User: Which surface of the glycine cleavage system H protein from Gammaproteobacteria does this antibody Fv cover?

Target: MSQELRFCATHQWAQREGANRVRVGISEHAAEALGDIVYVELPEPGKQFHAGDVISGIESVKTASEIQSPVSGHLVECNQALDAAPELLNDAPLETWVFVLECDPAELDEEWQDLMDAPTYATLLETL

Starting design: VH: QVQLQESGPGLVKPSQTLSLTCSFSGFSLTSRRIELGWIRQPSGKGLEWLAYISYSDSKYYNPSLKSRLTISKDTSKNQVSLKITSVTAADTAVYFCARQGASPRIYWGQGTLVTVSS VL: DIQMTQSTSSLSASVGDRVTITCRASQRILIFLAWYQQKPGKAVKLLIYYAFNLFSGVPSRFSGSGSGTDYTLTISSLQQEDFATYFCQQFFSKPYTFGQGTKLEIK

Co-folded model of the target and the binder:
Amino acid sequence: MSQELRFCATHQWAQREGANRVRVGISEHAAEALGDIVYVELPEPGKQFHAGDVISGIESVKTASEIQSPVSGHLVECNQALDAAPELLNDAPLETWVFVLECDPAELDEEWQDLMDAPTYATLLETL
Amino acid sequence: QVQLQESGPGLVKPSQTLSLTCSFSGFSLTSRRIELGWIRQPSGKGLEWLAYISYSDSKYYNPSLKSRLTISKDTSKNQVSLKITSVTAADTAVYFCARQGASPRIYWGQGTLVTVSS
Amino acid sequence: DIQMTQSTSSLSASVGDRVTITCRASQRILIFLAWYQQKPGKAVKLLIYYAFNLFSGVPSRFSGSGSGTDYTLTISSLQQEDFATYFCQQFFSKPYTFGQGTKLEIK
């Protein structure tokens, strides 16, 4: 079971939970860029998403943006704490998951290789 | 696992239409970010995208060849096809089926040689 | 469209040499650069991903460096099987364009 966070260029993180599940959240960079988060859309479980699809919207006092899926799977759970307390994403973004996806293990294995590990993502942030 | 297999005529006469088909497996063309298409390489020359198509039927055509290119898909058969009209010797190349996606690395077929000769 | 330029079209070297191949982007592409190897009549092989990351199964003599607009593929000690054509490709913005290629030939 992997505890490693991996990142995509649109600033979501993914964390594997065994062979077929992935937790999704936003990076510290994304939380800082958004500012004070006031709303996170939490869609109904069951919908299929592919890597790069928009899962939901996210709104701050400054702007509105989108949360894209880093991997393919179907939505099995949203973090309901974010309905009442969206600021948890500002407070502890790397500890605050937003979605859980259930994935095909073989497809996930391929897509996982394409995500950035933490050192690679840090290098991206330095070059922005 | 992603697999791409090109099928083509091998030999085509000048002025005819070149038709290529790519059969794919290991994924569905249902993601908005996955695109499937064609890259060619004339002998001793570089690689160029010819066309690609998404699940939503959004298409890219290489501008220098656009008037001669048609890309289409058949998602029920897991196939993507390319037609190149009015071929000349300059269209002699290896043609690769290729996939790009949310992760931008390209998955390549083996390539199929097409020779345009009378 | 982002233009990728490999100013050297061919390069001669001997087994054991350290070889560098360069690639320049027409605008900043950050770390979104790949290096590919191709031998005549063979499928294209991914070597380097995210400018620096060695793809699975690629020998450690290959390395990538650079950022912004200027990128380098290095082969630290050239082997017989490394004589091939090398392409850079940007994946920052579609269409994901290729450099013209650099052919590495035996001296």

Expert: VH covers the target's loop from His50 to Gly52 and reaches Asp114, while VL lies along the helix from Thr120 to Thr127. All structures and effects on binding here are computed, not measured. Numbering is sequential along each chain, and residues without a VH or VL label are the target's.

User: VH Arg105 forms a salt bridge with Asp114, and VL Tyr49 grazes Gln113. Might a candidate with VH R105K and VL Y49N bind more poorly?

Expert: No, predicted binding is similar. VH Lys105 only brushes Gln113, and VL Asn49 makes no lasting contact. VH Arg32 gains packing against Asp53, perhaps offsetting the lost bridge. The starting design stays.

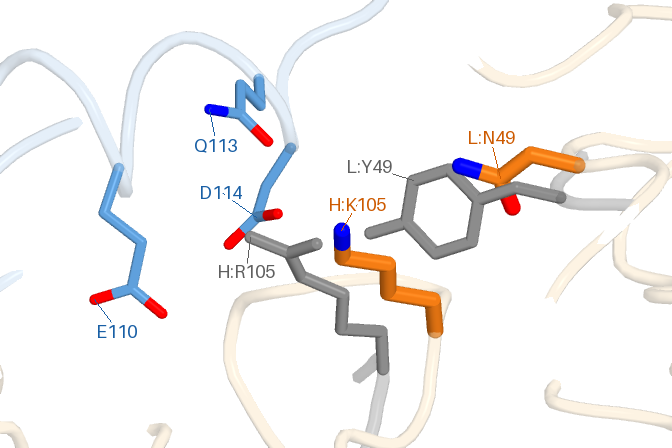
VH R105K and VL Y49N, with old side chains gray, new ones orange, and target Glu110, Gln113 and Asp114 blue. In every panel, a dashed line is a polar contact in that particular model; the text counts only contacts that most of the models share.

User: VH Arg33 rests against Gly52, while VH Gly101 has no stable contact. Are VH R33I and G101S bad news for binding?

Expert: No, good news: predicted binding rises. VH Ile33 sits against Ala51, and VH Ser101 lightly touches Asp114. A compact hydrophobic side chain may suit that alanine better than arginine does, though either substitution could be responsible. Both carry forward.

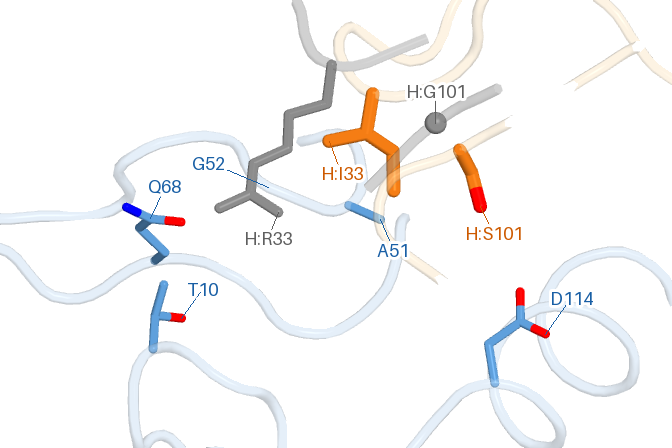
VH R33I and G101S with target Ala51, Gly52 and Asp114.

User: In CDR-H3, neither VH Pro104 nor VH Ile106 steadily touches the target. Do VH P104A and I106T leave binding unchanged?

Expert: No, modelled binding goes up, and both are kept. Neither new residue engages the target, but VH Thr30 and VH Ser31 gain packing against His50 and Ala51, and VH Arg32 forms a backbone hydrogen bond with Ala51. The effect is probably indirect, perhaps through loop shape.

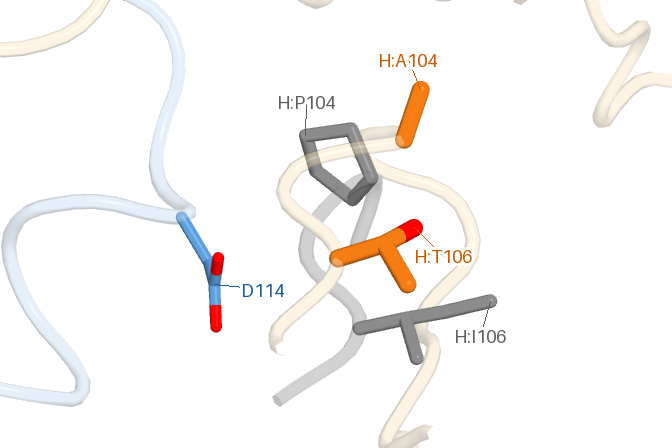
VH P104A and I106T with target Asp114.

User: In CDR-L2, VL Tyr50 hydrogen-bonds to the Asp114 backbone and lies against Met116 and Thr120, while VL Asn53 hydrogen-bonds to Thr120. Is VL Y50P with N53L worth synthesizing for tighter binding?

Expert: No, it is predicted to bind far worse and is dropped. No reliable binding arrangement emerges, so its contacts are unknown. Proline lacks tyrosine's aromatic ring and hydroxyl, and leucine's side chain cannot hydrogen-bond, so both plausibly cost interactions.

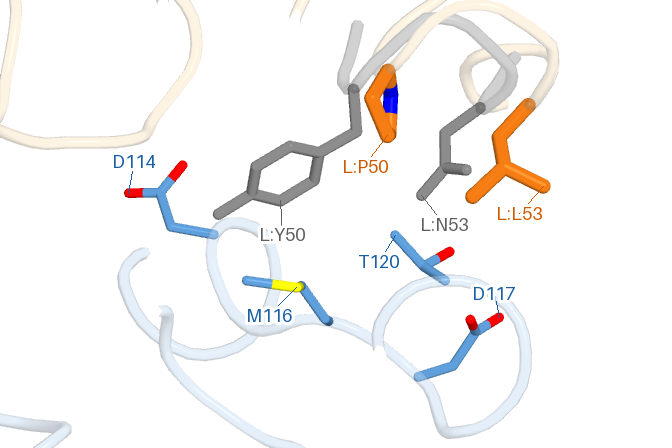
VL Y50P and N53L laid onto the earlier pose, with target Asp114, Met116 and Thr120.

User: VL Leu30 leans on Leu124 and Thr127, VL Asn53 bonds to Thr120, and VH Tyr60 has no regular partner. Would VH Y60S with VL L30D and N53S bind better or worse than the best design so far?

Expert: Worse, by prediction, so it is set aside. VL Asp30 hydrogen-bonds to Thr127, VL Ser53 scarcely reaches Thr120, and VH Ser60 remains unengaged. VL Tyr50 also loses its Asp114 bond and Thr120 packing. New hydrogen bonds to Ala51, Gln113 and Asp114 apparently cannot make up for the looser fit along the helix.

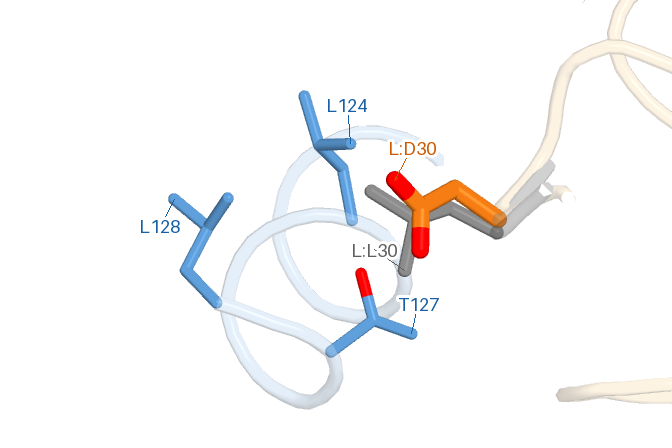
VL L30D with target Leu124, Thr127 and Leu128.

User: VH Arg32 bonds to the Ala51 backbone, covers Gly52 and pairs with Asp53. VH Tyr107 packs and hydrogen-bonds with Glu110, and VL Phe32 meets Leu124. How do VH R32E, VH Y107N and VL F32Y alter the interaction?

Expert: The computed interaction is greatly diminished, with no dependable placement on the target, and none is retained. Glutamate may repel Asp53, asparagine may fall short of Glu110, and the added hydroxyl may suit Leu124 poorly. Their effects cannot be separated.

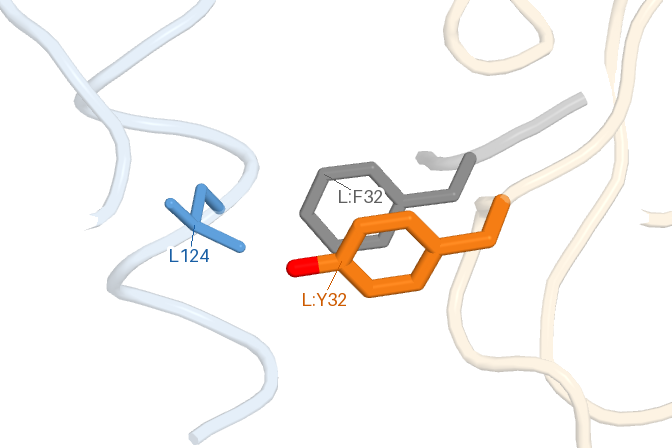
VL F32Y laid onto the earlier pose, with target Leu124.

User: VH Ser101 grazes Asp114, and framework residue VL Tyr49 grazes Gln113. Might VH S101G with VL Y49R bind more poorly?

Expert: Yes, poorer binding is expected, so neither stays. VL Arg49 packs against Gln113, bonds to its backbone and forms a salt bridge with Asp114, while VH Gly101 loses touch. VH Ser31 and VH Arg32 give up contacts with Ala51, and VH Arg105 loses its bond to the Glu110 backbone. Those losses may outweigh the attractive new charge pair.

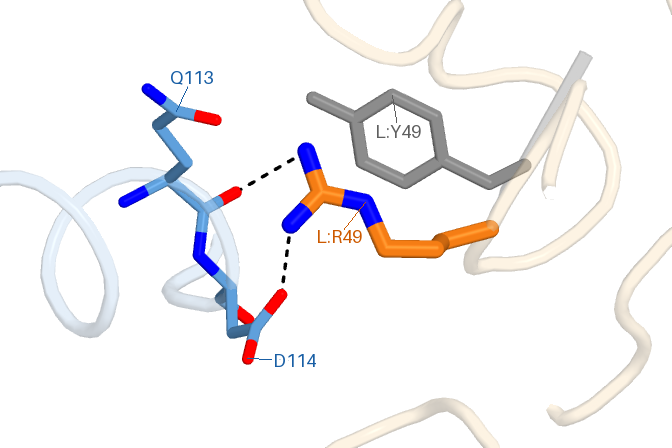
VL Y49R with target Gln113 and Asp114.

User: VL Arg28 hydrogen-bonds to the Thr127 backbone, and VH Ser101 just reaches Asp114. Are VH S101D and VL R28N bad news?

Expert: Yes, predicted binding suffers badly, and the candidate is discarded. The complex cannot be modelled with confidence. Aspartate would plausibly be repelled by Glu110 and Asp114, and the shorter asparagine may miss Thr127.

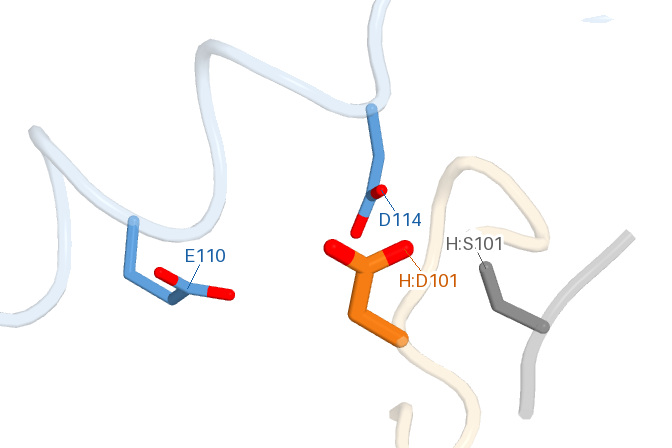
VH S101D laid onto the earlier pose, with target Glu110 and Asp114.

User: VH Ser31 sits against Ala51, and VH Ser103 packs and hydrogen-bonds with Asp114. Do VH S31V and S103Y leave binding unchanged?

Expert: No, computed binding falls sharply, so both serines stay. VH Val31 only skims His50 and Ala51, and VH Tyr103 meets Ala9 instead of Asp114. VH Thr30 and VH Arg32 also lose contacts from His50 to Gly52, suggesting that CDR-H1 loosens from that loop.

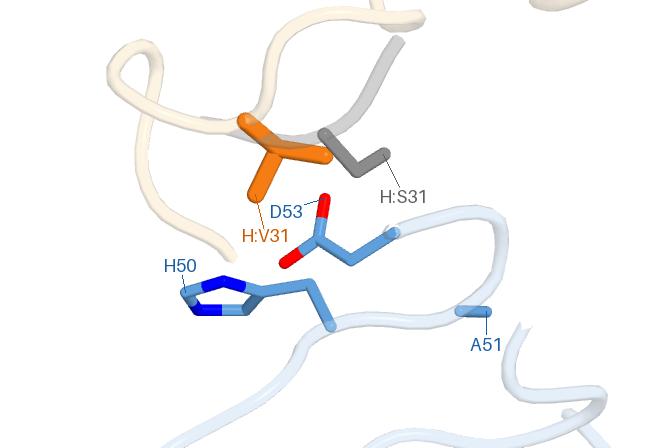
VH S31V, with the old binder laid onto the new pose, beside target His50, Ala51 and Asp53.

User: VL Leu30 covers Leu124 and Thr127, while VL Tyr50 spans Asp114, Met116 and Thr120. Is VL L30H with Y50D worth making for tighter binding?

Expert: No, it is expected to bind worse and is not kept. VL His30 packs and hydrogen-bonds with Thr127 but leaves Leu124, VL Asp50 hardly reaches Met116, and VH Ser31 loses its Ala51 packing. Polar replacements seem to cover these hydrophobic side chains poorly.

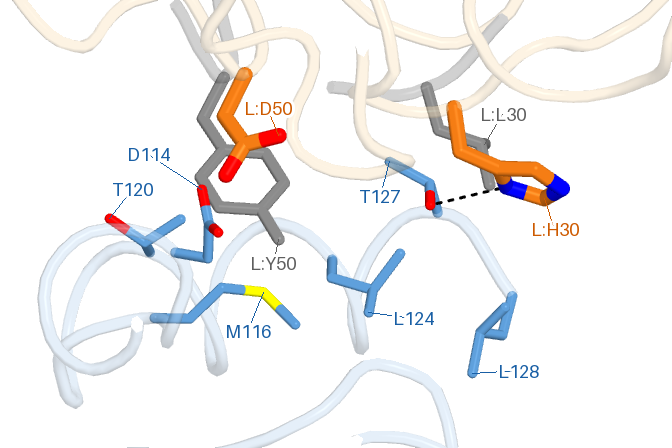
VL L30H and Y50D with target Asp114, Met116, Thr120, Leu124 and Thr127.

User: VH Tyr55 in CDR-H2 and VH Ala104 make no persistent contact. Would VH Y55G with A104P bind better or worse than the best design so far?

Expert: Neither: predicted binding is about the same, and they are not adopted. Both positions stay unengaged. VH Arg32 loses its Ala51 bond and Asp53 salt bridge, while VH Ser31 bonds to the Ala51 backbone and VH Arg99 pairs with Asp114, possibly an even trade.

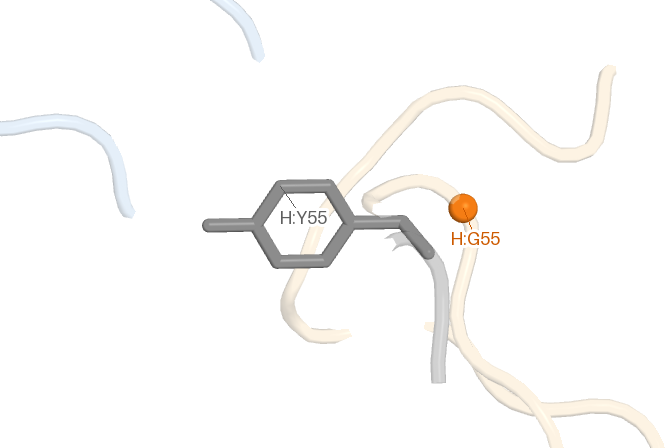
VH Y55G, with no target residue close enough to draw.

User: VH Ala102 has no steady partner, VH Ser103 bonds to Asp114, and VL Asn53 bonds to Thr120. How do VH A102G, VH S103R and VL N53D alter the interaction?

Expert: They leave the modelled interaction essentially unaltered, so none carries forward. VH Gly102 stays unengaged, and VH Arg103 brushes Ala9. VL Asp53 packs and hydrogen-bonds with Thr120, despite the like charge of nearby Asp117. VH Arg105 loses its Glu110 bonds but joins VH Ala104 against Asp114, which may compensate for the missing serine.

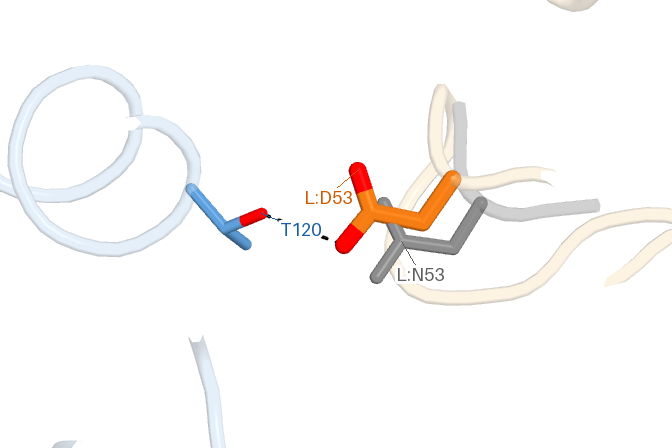
VL N53D with target Thr120.

User: VL Tyr49 grazes Gln113, VL Phe52 rests on Thr123, and VL Phe92 in CDR-L3 has no stable contact. Might VL Y49F, F52S and F92N bind more poorly?

Expert: No, this candidate is predicted to bind better, and all three are kept. VL Phe49 still grazes Gln113, while VL Ser52 and VL Asn92 make no lasting contact. The contacts do not explain the gain.

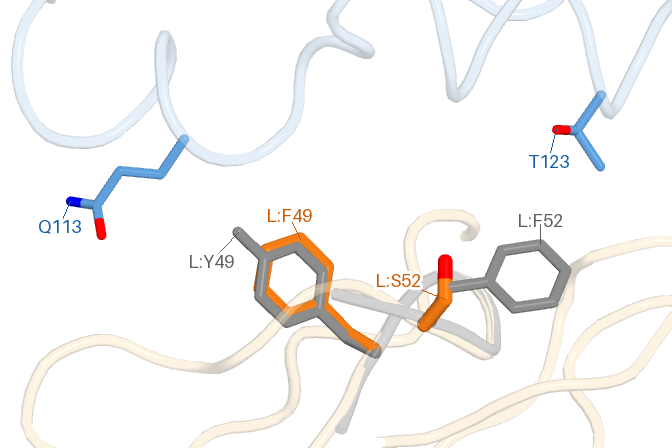
VL Y49F and F52S with target Gln113 and Thr123.

User: In CDR-L1, VL Ile31 lies against Thr123 and Leu124, while VL Ile29 has no regular partner. Are VL I29V and I31V bad news?

Expert: No, the predicted effect is neutral, and the isoleucines remain. VL Val31 keeps both contacts and VL Val29 gains none, while VL Arg28 and VL Phe32 add packing against Thr127 and Ala9, respectively. The smaller hydrophobic side chains appear sufficient.

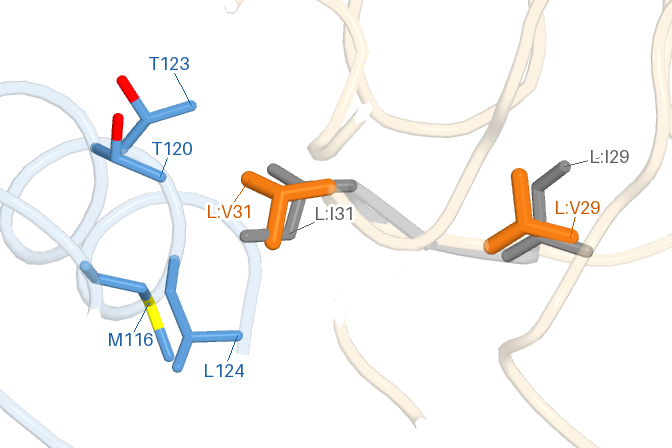
VL I29V and I31V with target Thr123 and Leu124.

User: Which design comes out best, and what does this target want from a binder?

Expert: The best carries VH R33I, G101S, P104A and I106T with VL Y49F, F52S and F92N. It is predicted to bind far better than the start, with a confidently modelled interface.

Its sequence: VH: QVQLQESGPGLVKPSQTLSLTCSFSGFSLTSRIIELGWIRQPSGKGLEWLAYISYSDSKYYNPSLKSRLTISKDTSKNQVSLKITSVTAADTAVYFCARQSASARTYWGQGTLVTVSS VL: DIQMTQSTSSLSASVGDRVTITCRASQRILIFLAWYQQKPGKAVKLLIFYASNLFSGVPSRFSGSGSGTDYTLTISSLQQEDFATYFCQQFNSKPYTFGQGTKLEIK

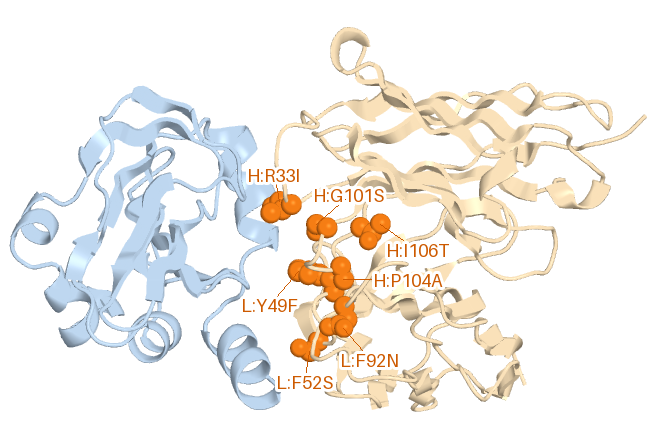
The whole final complex, with the target pale blue, the binder pale orange and side chains that differ from the start as orange spheres.

Along the helix from Thr120 to Thr127, the predictions favor hydrophobic side chains at VL positions 30 to 32, with either isoleucine or valine at 31. They also favor tyrosine at VL 50, over Met116 and Thr120, and a residue at VL 53 that can hydrogen-bond to Thr120. VL Arg28 holds the Thr127 backbone.

At acidic Glu110 and Asp114, they favor positive charges and hydrogen-bond donors, supplied by VH Arg99, Ser103, Arg105 and Tyr107, although an extra salt bridge guarantees nothing. Against the loop from His50 to Gly52, they favor close contact from VH Thr30, Ser31, Arg32 and Ile33.

The predictions argue against acidic residues at VH 32 and 101 or VL 30 and 50, proline at VL 50, and VH Val31 combined with VH Tyr103. Since every candidate combines substitutions, these preferences for individual positions remain inferences.